Engineer: The site's most distinctive residue is an arginine on a helix, a positive charge beside a hydrophobic patch. The target is a STAS domain-containing protein from a Planctomycetota bacterium, possibly just one domain of it.

The target sequence is: MNVSPVVQQEENGVHIVSFQHDQQGQANADLVLTYFANEFLPGTAGHRRLVIDLTGVLSLNSASLGPLVQKLREMHDLDGHLALTGVTSPALKEIFALTRFDKVFPIYATRAEAIAAVRGPANAK

The starting binder is a nanobody: QVQLVETGGGLVQPGGSLRLSCTASGFDFDFYVMTWYRQAPGKQRELVAVINPFKGLTNYTDSVRGRFTISRDNTKNMVYLQMNSLKPEDTAVYYCNVFLGNSWGQGTQVTVSS

Backbone model:
């Protein structure tokens, strides 16, 4: 039985993807990359409110970044909402700055803020 | 497999212009960040320009900012680098790639000399 590092949750109508951490607070790099390459798009299909919590993820590669871009486009096409949190490691911040993902994705300091941002209808009039 | 074919290099005088082209295949181009790198003889390959596939946002190394413009055409799977106000220090082999990609083309030589 393979232990997946991926944790999927629902909170207040928001689908949340996060990763299990080791004793040092880090997600297993190979399992994270495999998840984004193979499981992320089908596993998050149809959710109009999505938070991806990258806490513990130290870096990403091209095979992981492509699916993130594709999900963002899918969410725009569905009038859905996507937010990131946990973009905290120096390497991950540099990747986001160089690629301008820091200007493309809504990124929040905490999971609670990201959830609030994608929930929307809580303040509908 | 990923294939990258760079063209458009040549010999040009200082202050001149060139337009480089890159044809990319073997991956779903529309979802990937594309880059230009360059490598002068005896030096490490360095990042020159980056273009995000979403909204076309760009980034540049400081030495080319304001002189070079990266662009892309997702319908043709092509990336371009417009190089203006060329200087002798821009002399290098220019490569395109996927950001953090491991597959490289042959590159295209740009030589700036009087």
């Amino acid at each position: 039985m393979n232990v997946s590092p991926v944790v999927q949750q629902e909170e207040n109508g928001v689908h949340i993807v996060s990763f299990q951490h080791d004793q040092q607070g880090q997600a297993n790099a190979d399992l994270v990359l495999t998840y984004f390459a193979n499981e992320f798009l089908p596993g998050t299909a149809g959710h109009r409110r999505l938070v991806i919590d990258l806490t513990g993820v130290l870096s990403l590669n091209s095979a992981s970044l492509g699916p993130l871009v594709q999900k963002l486009r899918e969410m725009h096409d569905l009038d859905g909402h996507l937010a990131l949190t946990g973009v905290t490691s120096p390497a991950l911040k540099e990747i986001f700055a160089l690629t301008r993902f820091d200007k493309v994705f809504p990124i929040y300091a905490t999971r609670a803020e990201a959830i609030a941002a994608v929930r929307g209808p809580a303040n509908a009039k | 497999q990923v294939q990258l074919v760079e063209t458009g290099g040549g010999l040009v005088q200082p202050g001149g212009s060139l337009r480089l082209s890159c044809t990319a295949s073997g991956f779903d181009f529309d979802f990937y960040v594309m880059t230009w790198y360059r490598q002068a003889p005896g030096k490490q390959r360095e990042l020159v320009a980056v273009i995000n596939p979403f909204k076309g946002l760009t980034n540049y190394t400081d030495s080319v900012r304001g002189r070079f413009t990266i662009s892309r055409d997702n319908t043709k799977n092509m990336v371009y680098l417009q190089m203006n106000s060329l200087k002798p220090e821009d002399t290098a082999v220019y490569y395109c790639n996927v950001f953090l990609g491991n597959s490289w083309g042959q590159g295209t030589q740009v030589t700036v000399s009087s």

How does it sit?

Analyst: Every structure and outcome here comes from prediction, with nothing measured. Numbering runs sequentially along each chain, without an antibody scheme. That arginine is the target's Arg73, which meets the binder's CDR1 and CDR2. CDR2 also follows the target's loop at Arg100, while CDR3 covers helical residues Ile95, Leu98 and Thr99.

Engineer: Each trial mutates the binder's best design so far, the parent sequence, and the contacts I name are on the target. Say we change tyrosine 32 to phenylalanine and valine 33 to glycine in CDR1. Tyr32 rests on Ser62 and Gly66, and Val33 on Thr99 and Phe101. Gain, loss, or no real change?

Analyst: A large predicted loss, with no reliable binding pose. Glycine may leave a cavity and loosen the loop, but the missing tyrosine hydroxyl could also matter.

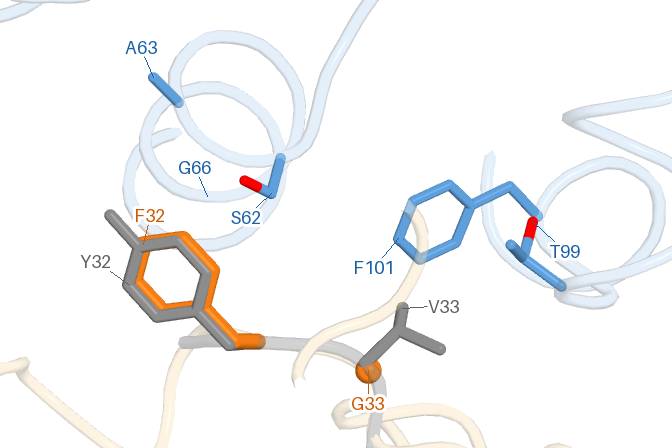
Tyrosine 32 to phenylalanine and valine 33 to glycine near the target's Ser62, Gly66, Thr99 and Phe101, with old side chains gray, new ones orange and target residues blue. Here and below, any dashes link polar atoms that lie close in one sampled model; some don't hold up in repeat predictions, and the text doesn't count them.

Engineer: In CDR2, Phe54 lies against Leu72, Arg73 and Val104. Is the phenylalanine 54 to tyrosine variant a stronger binder?

Analyst: Yes, predicted stronger. The ring stays on Leu72 and Val104, trading Arg73 for contact and a hydrogen bond with the target's His76. The hydroxyl probably suits this polar edge of the patch. Tyr54 joins the parent sequence.

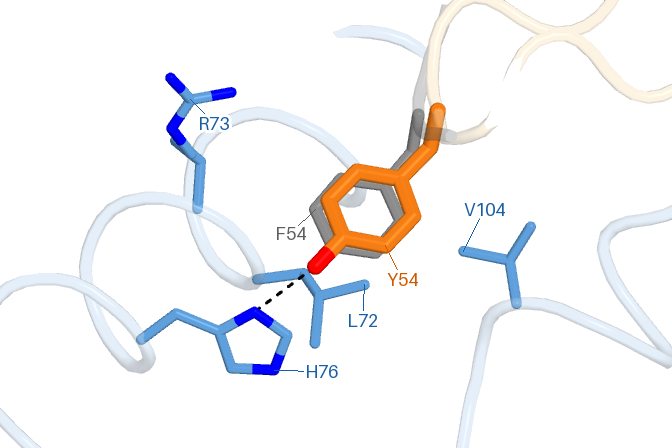
Phenylalanine 54 to tyrosine, with the target's Leu72, Arg73, His76 and Val104.

Engineer: Phe99 in CDR3 nestles among Leu65, Ile95, Leu98 and Thr99. Estimate whether phenylalanine 99 to valine improves, impairs, or maintains binding.

Analyst: It likely impairs it. Valine keeps Thr99 and makes a backbone hydrogen bond to the target's Ser62, while the binder's Leu47 and Val50 pick up Leu98. It seems too short to fill the hydrophobic space the ring occupies. Phe99 stays.

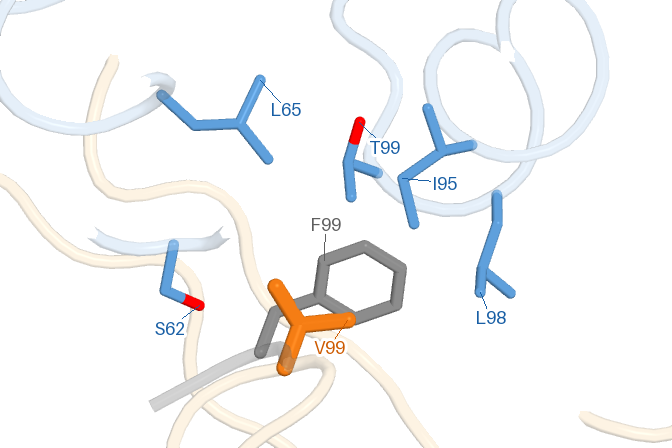
Phenylalanine 99 to valine, with the target's Ser62, Leu65, Ile95, Leu98 and Thr99.

Engineer: Beside that same Phe99, the binder's Leu100 touches Asn61 and Ile95. Would phenylalanine 99 to glutamine with leucine 100 to methionine disrupt binding?

Analyst: Yes, predicted binding is badly disrupted. Gln99 meets the target's Ser62 and Leu65, and Met100 meets Leu98, so neither covers Ile95. The binder's Asn59 also loses its hydrogen bond to Ala97. A polar amide in a greasy space is a plausible cause, though methionine may share the blame.

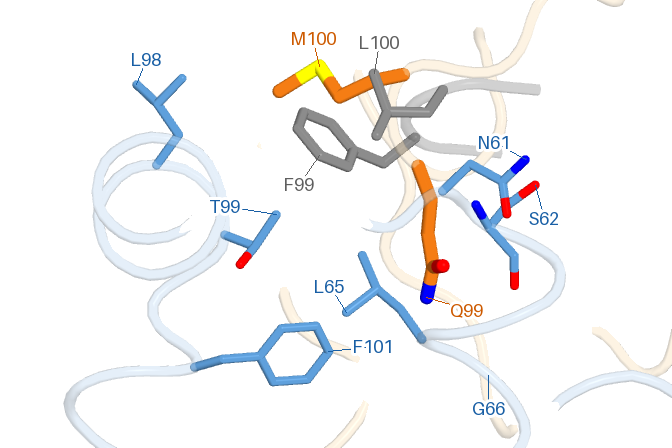
Phenylalanine 99 to glutamine and leucine 100 to methionine, with the target's Asn61, Ser62, Leu65 and Leu98.

Engineer: Phe31 in CDR1 leans on Val69, Gln70 and Arg73. Say we change phenylalanine 31 to aspartate. Gain, loss, or no real change?

Analyst: No real change is predicted. Aspartate forms a salt bridge with the target's Arg73 and touches Gly66 and Gln70, but gives up Val69, and the binder's Phe99 slips off Leu65. The charge pairing may just offset the lost packing. The parent sequence stands.

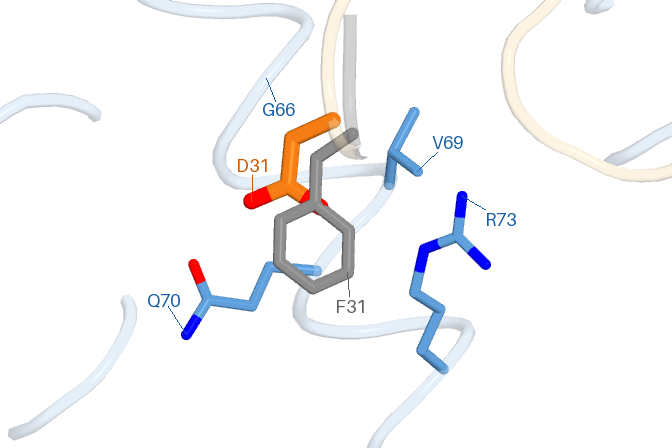
Phenylalanine 31 to aspartate, with the target's Gly66, Val69, Gln70 and Arg73.

Engineer: From the same ring and contacts, is the phenylalanine 31 to tyrosine variant a stronger binder?

Analyst: Yes, stronger in the prediction. Tyrosine holds the target's Val69, Gln70 and Arg73 and also reaches Gly66. Glycine leaves a flat spot on a helix, which the longer aromatic side chain may cover better. Tyr31 is carried forward.

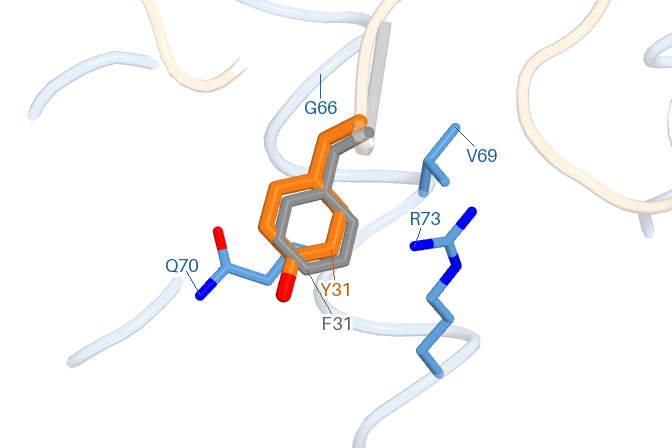
Phenylalanine 31 to tyrosine, with the target's Gly66, Val69, Gln70 and Arg73.

Engineer: Back to the binder's Leu100, on Asn61 and Ile95. Does leucine 100 to tyrosine improve, impair, or maintain binding?

Analyst: It likely impairs it. Tyrosine keeps the target's Ile95 but loses Asn61, perhaps because a bulky ring fits poorly beside that loop. Leucine remains.

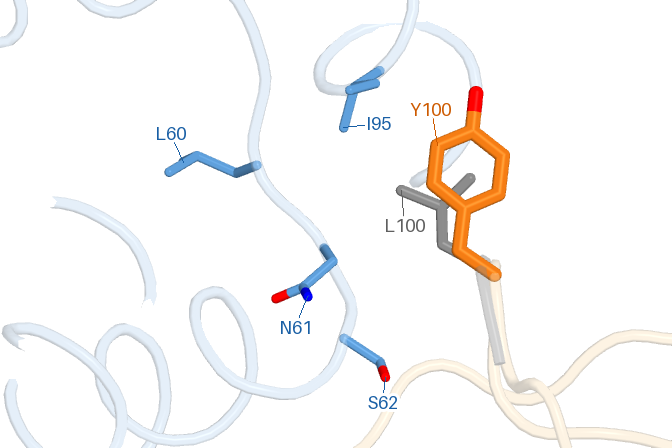
Leucine 100 to tyrosine, with the target's Leu60, Asn61, Ser62 and Ile95.

Engineer: The backbone of Asp30 in CDR1 hydrogen-bonds to Arg73, and in the current model the binder's Tyr54 contacts Leu72, Arg73 and Val104. Would aspartate 30 to glutamate with tyrosine 54 to glutamate disrupt binding?

Analyst: No, it enhances predicted binding. Both glutamates form salt bridges with the target's Arg73. Glu30 keeps the backbone bond, and Glu54 lies along Val69 and Val104. Glutamate's length probably lets it reach the charge while its stem still packs. Neither mutation can be credited alone, and both enter the parent sequence.

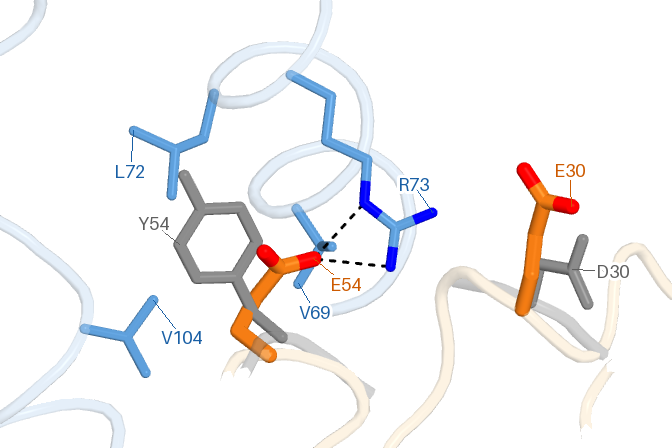
Aspartate 30 to glutamate and tyrosine 54 to glutamate, with the target's Val69, Leu72, Arg73 and Val104.

Engineer: Glu54 now has those contacts, and Leu57 in CDR2 rests on Arg100 and Lys103. Say we change glutamate 54 to leucine and leucine 57 to aspartate. Gain, loss, or no real change?

Analyst: A large computed loss. Leu54 touches the target's Val69, Leu72 and Val104 but cannot pair with Arg73. Asp57 touches Arg100 without a salt bridge and loses Lys103, and the binder's Asn52 leaves Phe101. Lost charge pairing and lost packing could both contribute.

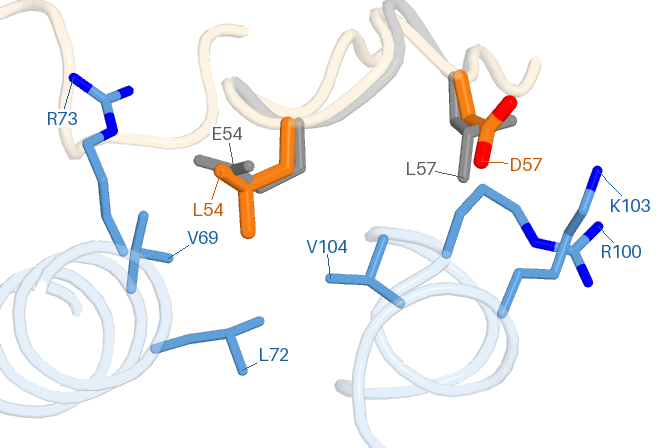
Glutamate 54 to leucine and leucine 57 to aspartate, with the target's Val69, Leu72, Arg73, Arg100, Lys103 and Val104.

Engineer: The binder's Leu100 still touches Asn61 and Ile95. Is the leucine 100 to asparagine variant a stronger binder?

Analyst: No, it is predicted to bind about as well. Asparagine gives up the target's Ile95, keeps Asn61 and hydrogen-bonds to the backbone of Leu60. That looks like an even trade, and suggests size matters more than polarity here. The parent sequence keeps leucine.

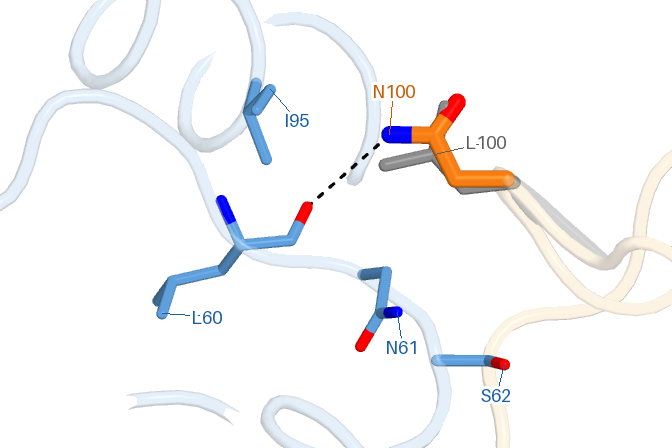
Leucine 100 to asparagine, with the target's Leu60, Asn61, Ser62 and Ile95.

Engineer: In CDR2, Asn52 hydrogen-bonds to the backbone of Thr99 and touches Phe101, while the backbone of Thr58 bonds to Arg100. Estimate the effect of asparagine 52 to aspartate with threonine 58 to lysine.

Analyst: It likely impairs binding severely, and no convincing complex emerges. Aspartate cannot donate a hydrogen bond as asparagine does, and lysine brings positive charge near the target's Arg100. Either could be responsible.

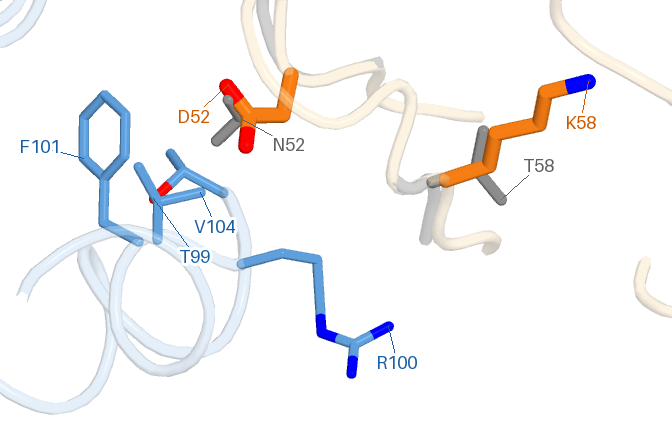
Asparagine 52 to aspartate and threonine 58 to lysine, overlaid on the parent's pose, with the target's Thr99, Arg100 and Phe101.

Engineer: Asn59, at the end of CDR2, hydrogen-bonds to the backbone of Ala97 and Leu98 and touches Arg100. Would asparagine 59 to proline disrupt binding?

Analyst: Yes, predicted binding is severely disrupted, leaving the placement uncertain. Proline has no amide side chain to make those bonds, and may also distort the binder's strand.

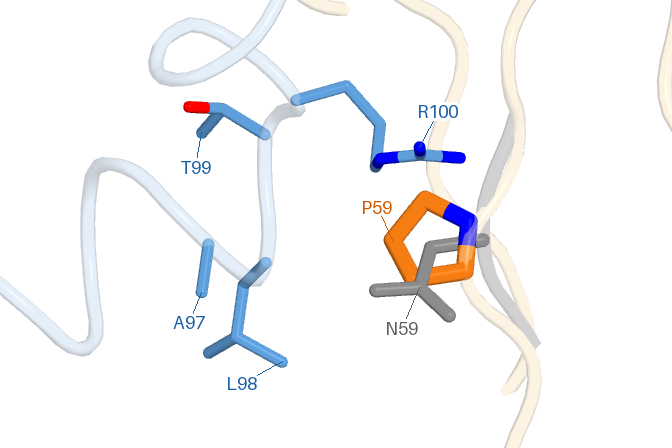
Asparagine 59 to proline, overlaid on the parent's pose, with the target's Ala97, Leu98, Thr99 and Arg100.

Engineer: The binder's Val33 sits on Thr99 and Phe101, while Lys55 in CDR2 only grazes Lys103. Say we change valine 33 to asparagine and lysine 55 to arginine. Gain, loss, or no real change?

Analyst: A large predicted loss, without a trustworthy pose. I suspect the polar asparagine against the target's Phe101, though this trial cannot separate the mutations.

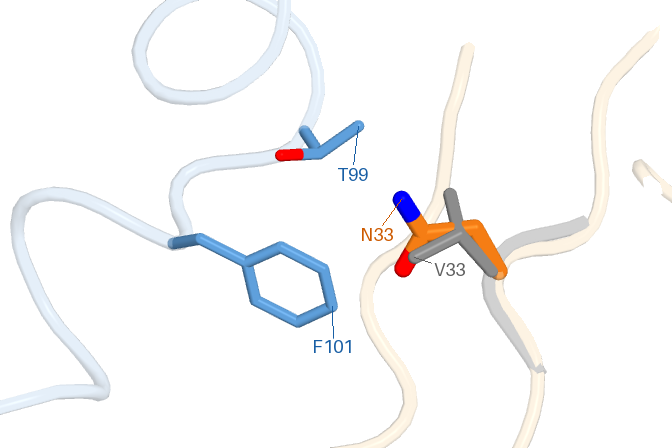
Valine 33 to asparagine, overlaid on the parent's pose, with the target's Thr99 and Phe101.

Engineer: The binder's Tyr31 spans Gly66, Val69, Gln70 and Arg73, and its Asn52 holds Thr99 and Phe101. Does tyrosine 31 to leucine with asparagine 52 to leucine give a stronger binder?

Analyst: No, it is predicted to be far weaker, with no dependable pose. Position 31 tolerates aspartate in an earlier parent, so suspicion leans toward Leu52, whose side chain cannot hydrogen-bond. That remains an inference from paired mutations.

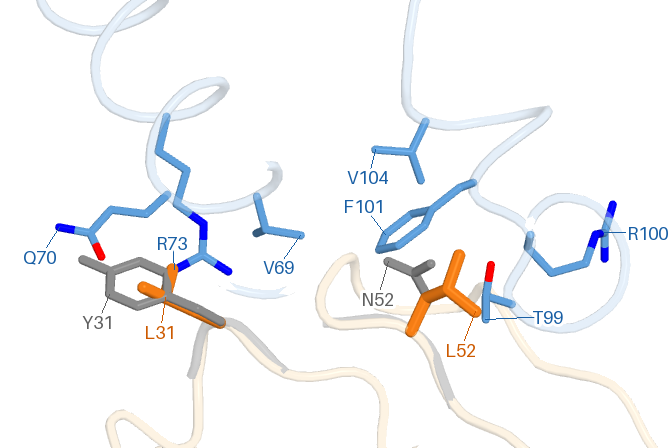
Tyrosine 31 to leucine and asparagine 52 to leucine, overlaid on the parent's pose, with the target's Val69, Gln70, Arg73, Thr99 and Phe101.

Engineer: Take the binder's Lys55, just brushing Lys103. Does lysine 55 to arginine alone improve, impair, or maintain binding?

Analyst: It likely maintains it. Arginine hydrogen-bonds to the backbone of the target's Lys103, apparently worth little at the rim, so lysine stays. This also points to Asn33 as the trouble in the earlier pairing.

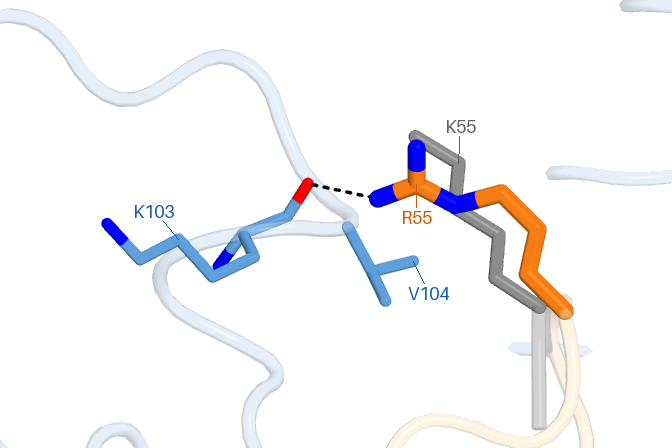
Lysine 55 to arginine, with the target's Lys103 and Val104.

Engineer: Like Lys55 at Lys103, Val98 in CDR3 hardly reaches its neighbor, Ser62. Would lysine 55 to aspartate with valine 98 to leucine disrupt binding?

Analyst: No, predicted binding looks undisturbed. Asp55 makes no lasting contact, and Leu98 settles against the target's Ser62. Both positions seem peripheral, and the parent sequence is unchanged.

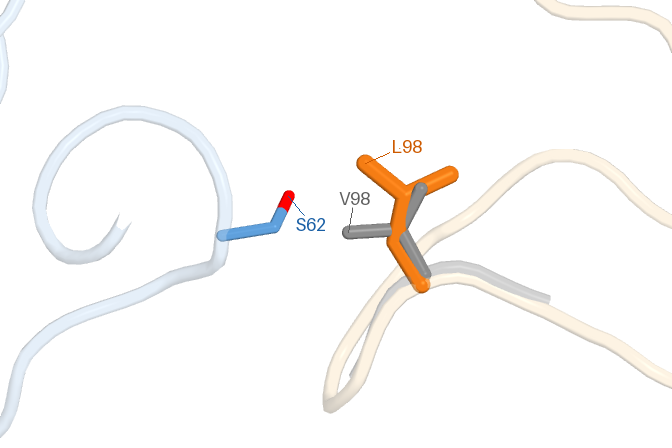
Valine 98 to leucine, with the target's Ser62.

Engineer: The binder's Tyr31 still covers Gly66, Val69, Gln70 and Arg73. Say we change tyrosine 31 to proline. Gain, loss, or no real change?

Analyst: A predicted loss. Proline retains only the target's Val69 and Gln70. The binder's Glu30 also loses its backbone bond to Arg73, and Leu100 leaves Asn61. Proline probably reshapes CDR1 as well as covering less of the helix.

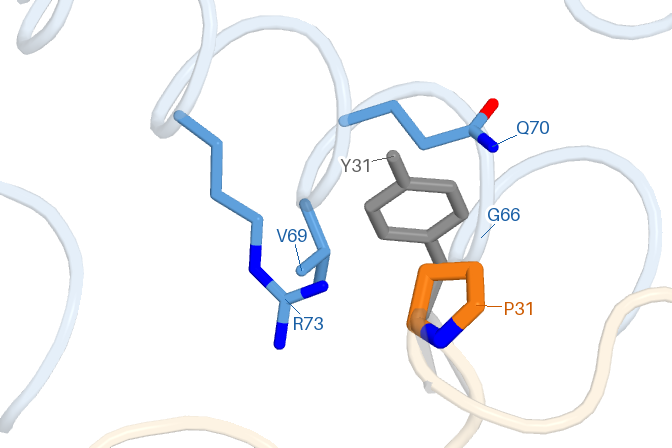
Tyrosine 31 to proline, with the target's Gly66, Val69, Gln70 and Arg73.

Engineer: Which design comes out best overall?

Analyst: The one carrying aspartate 30 to glutamate, phenylalanine 31 to tyrosine and, by way of tyrosine, phenylalanine 54 to glutamate. It is predicted to bind far better than the start, with a confidently modelled interface.

Its sequence is: QVQLVETGGGLVQPGGSLRLSCTASGFDFEYYVMTWYRQAPGKQRELVAVINPEKGLTNYTDSVRGRFTISRDNTKNMVYLQMNSLKPEDTAVYYCNVFLGNSWGQGTQVTVSS

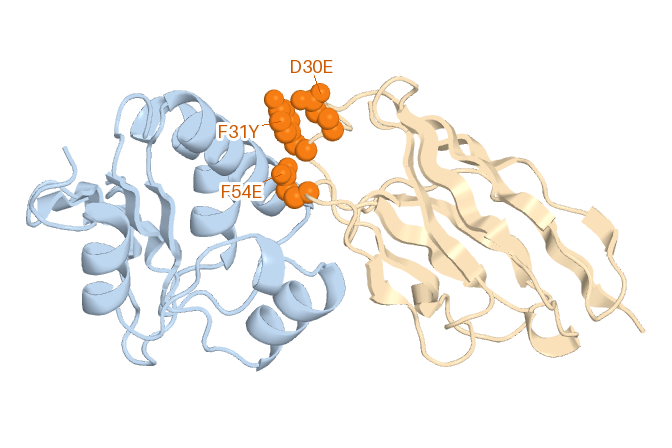
The whole final complex, with the target pale blue, the binder pale orange and the side chains that differ from the start as orange spheres.

Engineer: What does this target want from a binder?

Analyst: The predictions favor glutamates at binder positions 30 and 54, together flanking the target's Arg73, and tyrosine at 31 along the same helix. They favor a large hydrophobic ring at 99, among the target's Leu65, Ile95 and Leu98, and a small hydrophobic side chain at 33, against Phe101. Asparagines at 52 and 59 suit the target's exposed backbone, although the evidence for 52 comes only from paired mutations. Binder positions 55 and 98 appear flexible, and 100 accepts leucine or asparagine.

The predictions argue against proline at 31 or 59, a bulky ring at 100, shrinking 99, and replacing Glu54 and Leu57 together with leucine and aspartate. Less certainly, they disfavor polar residues at 33 and 99, and glycine at 33.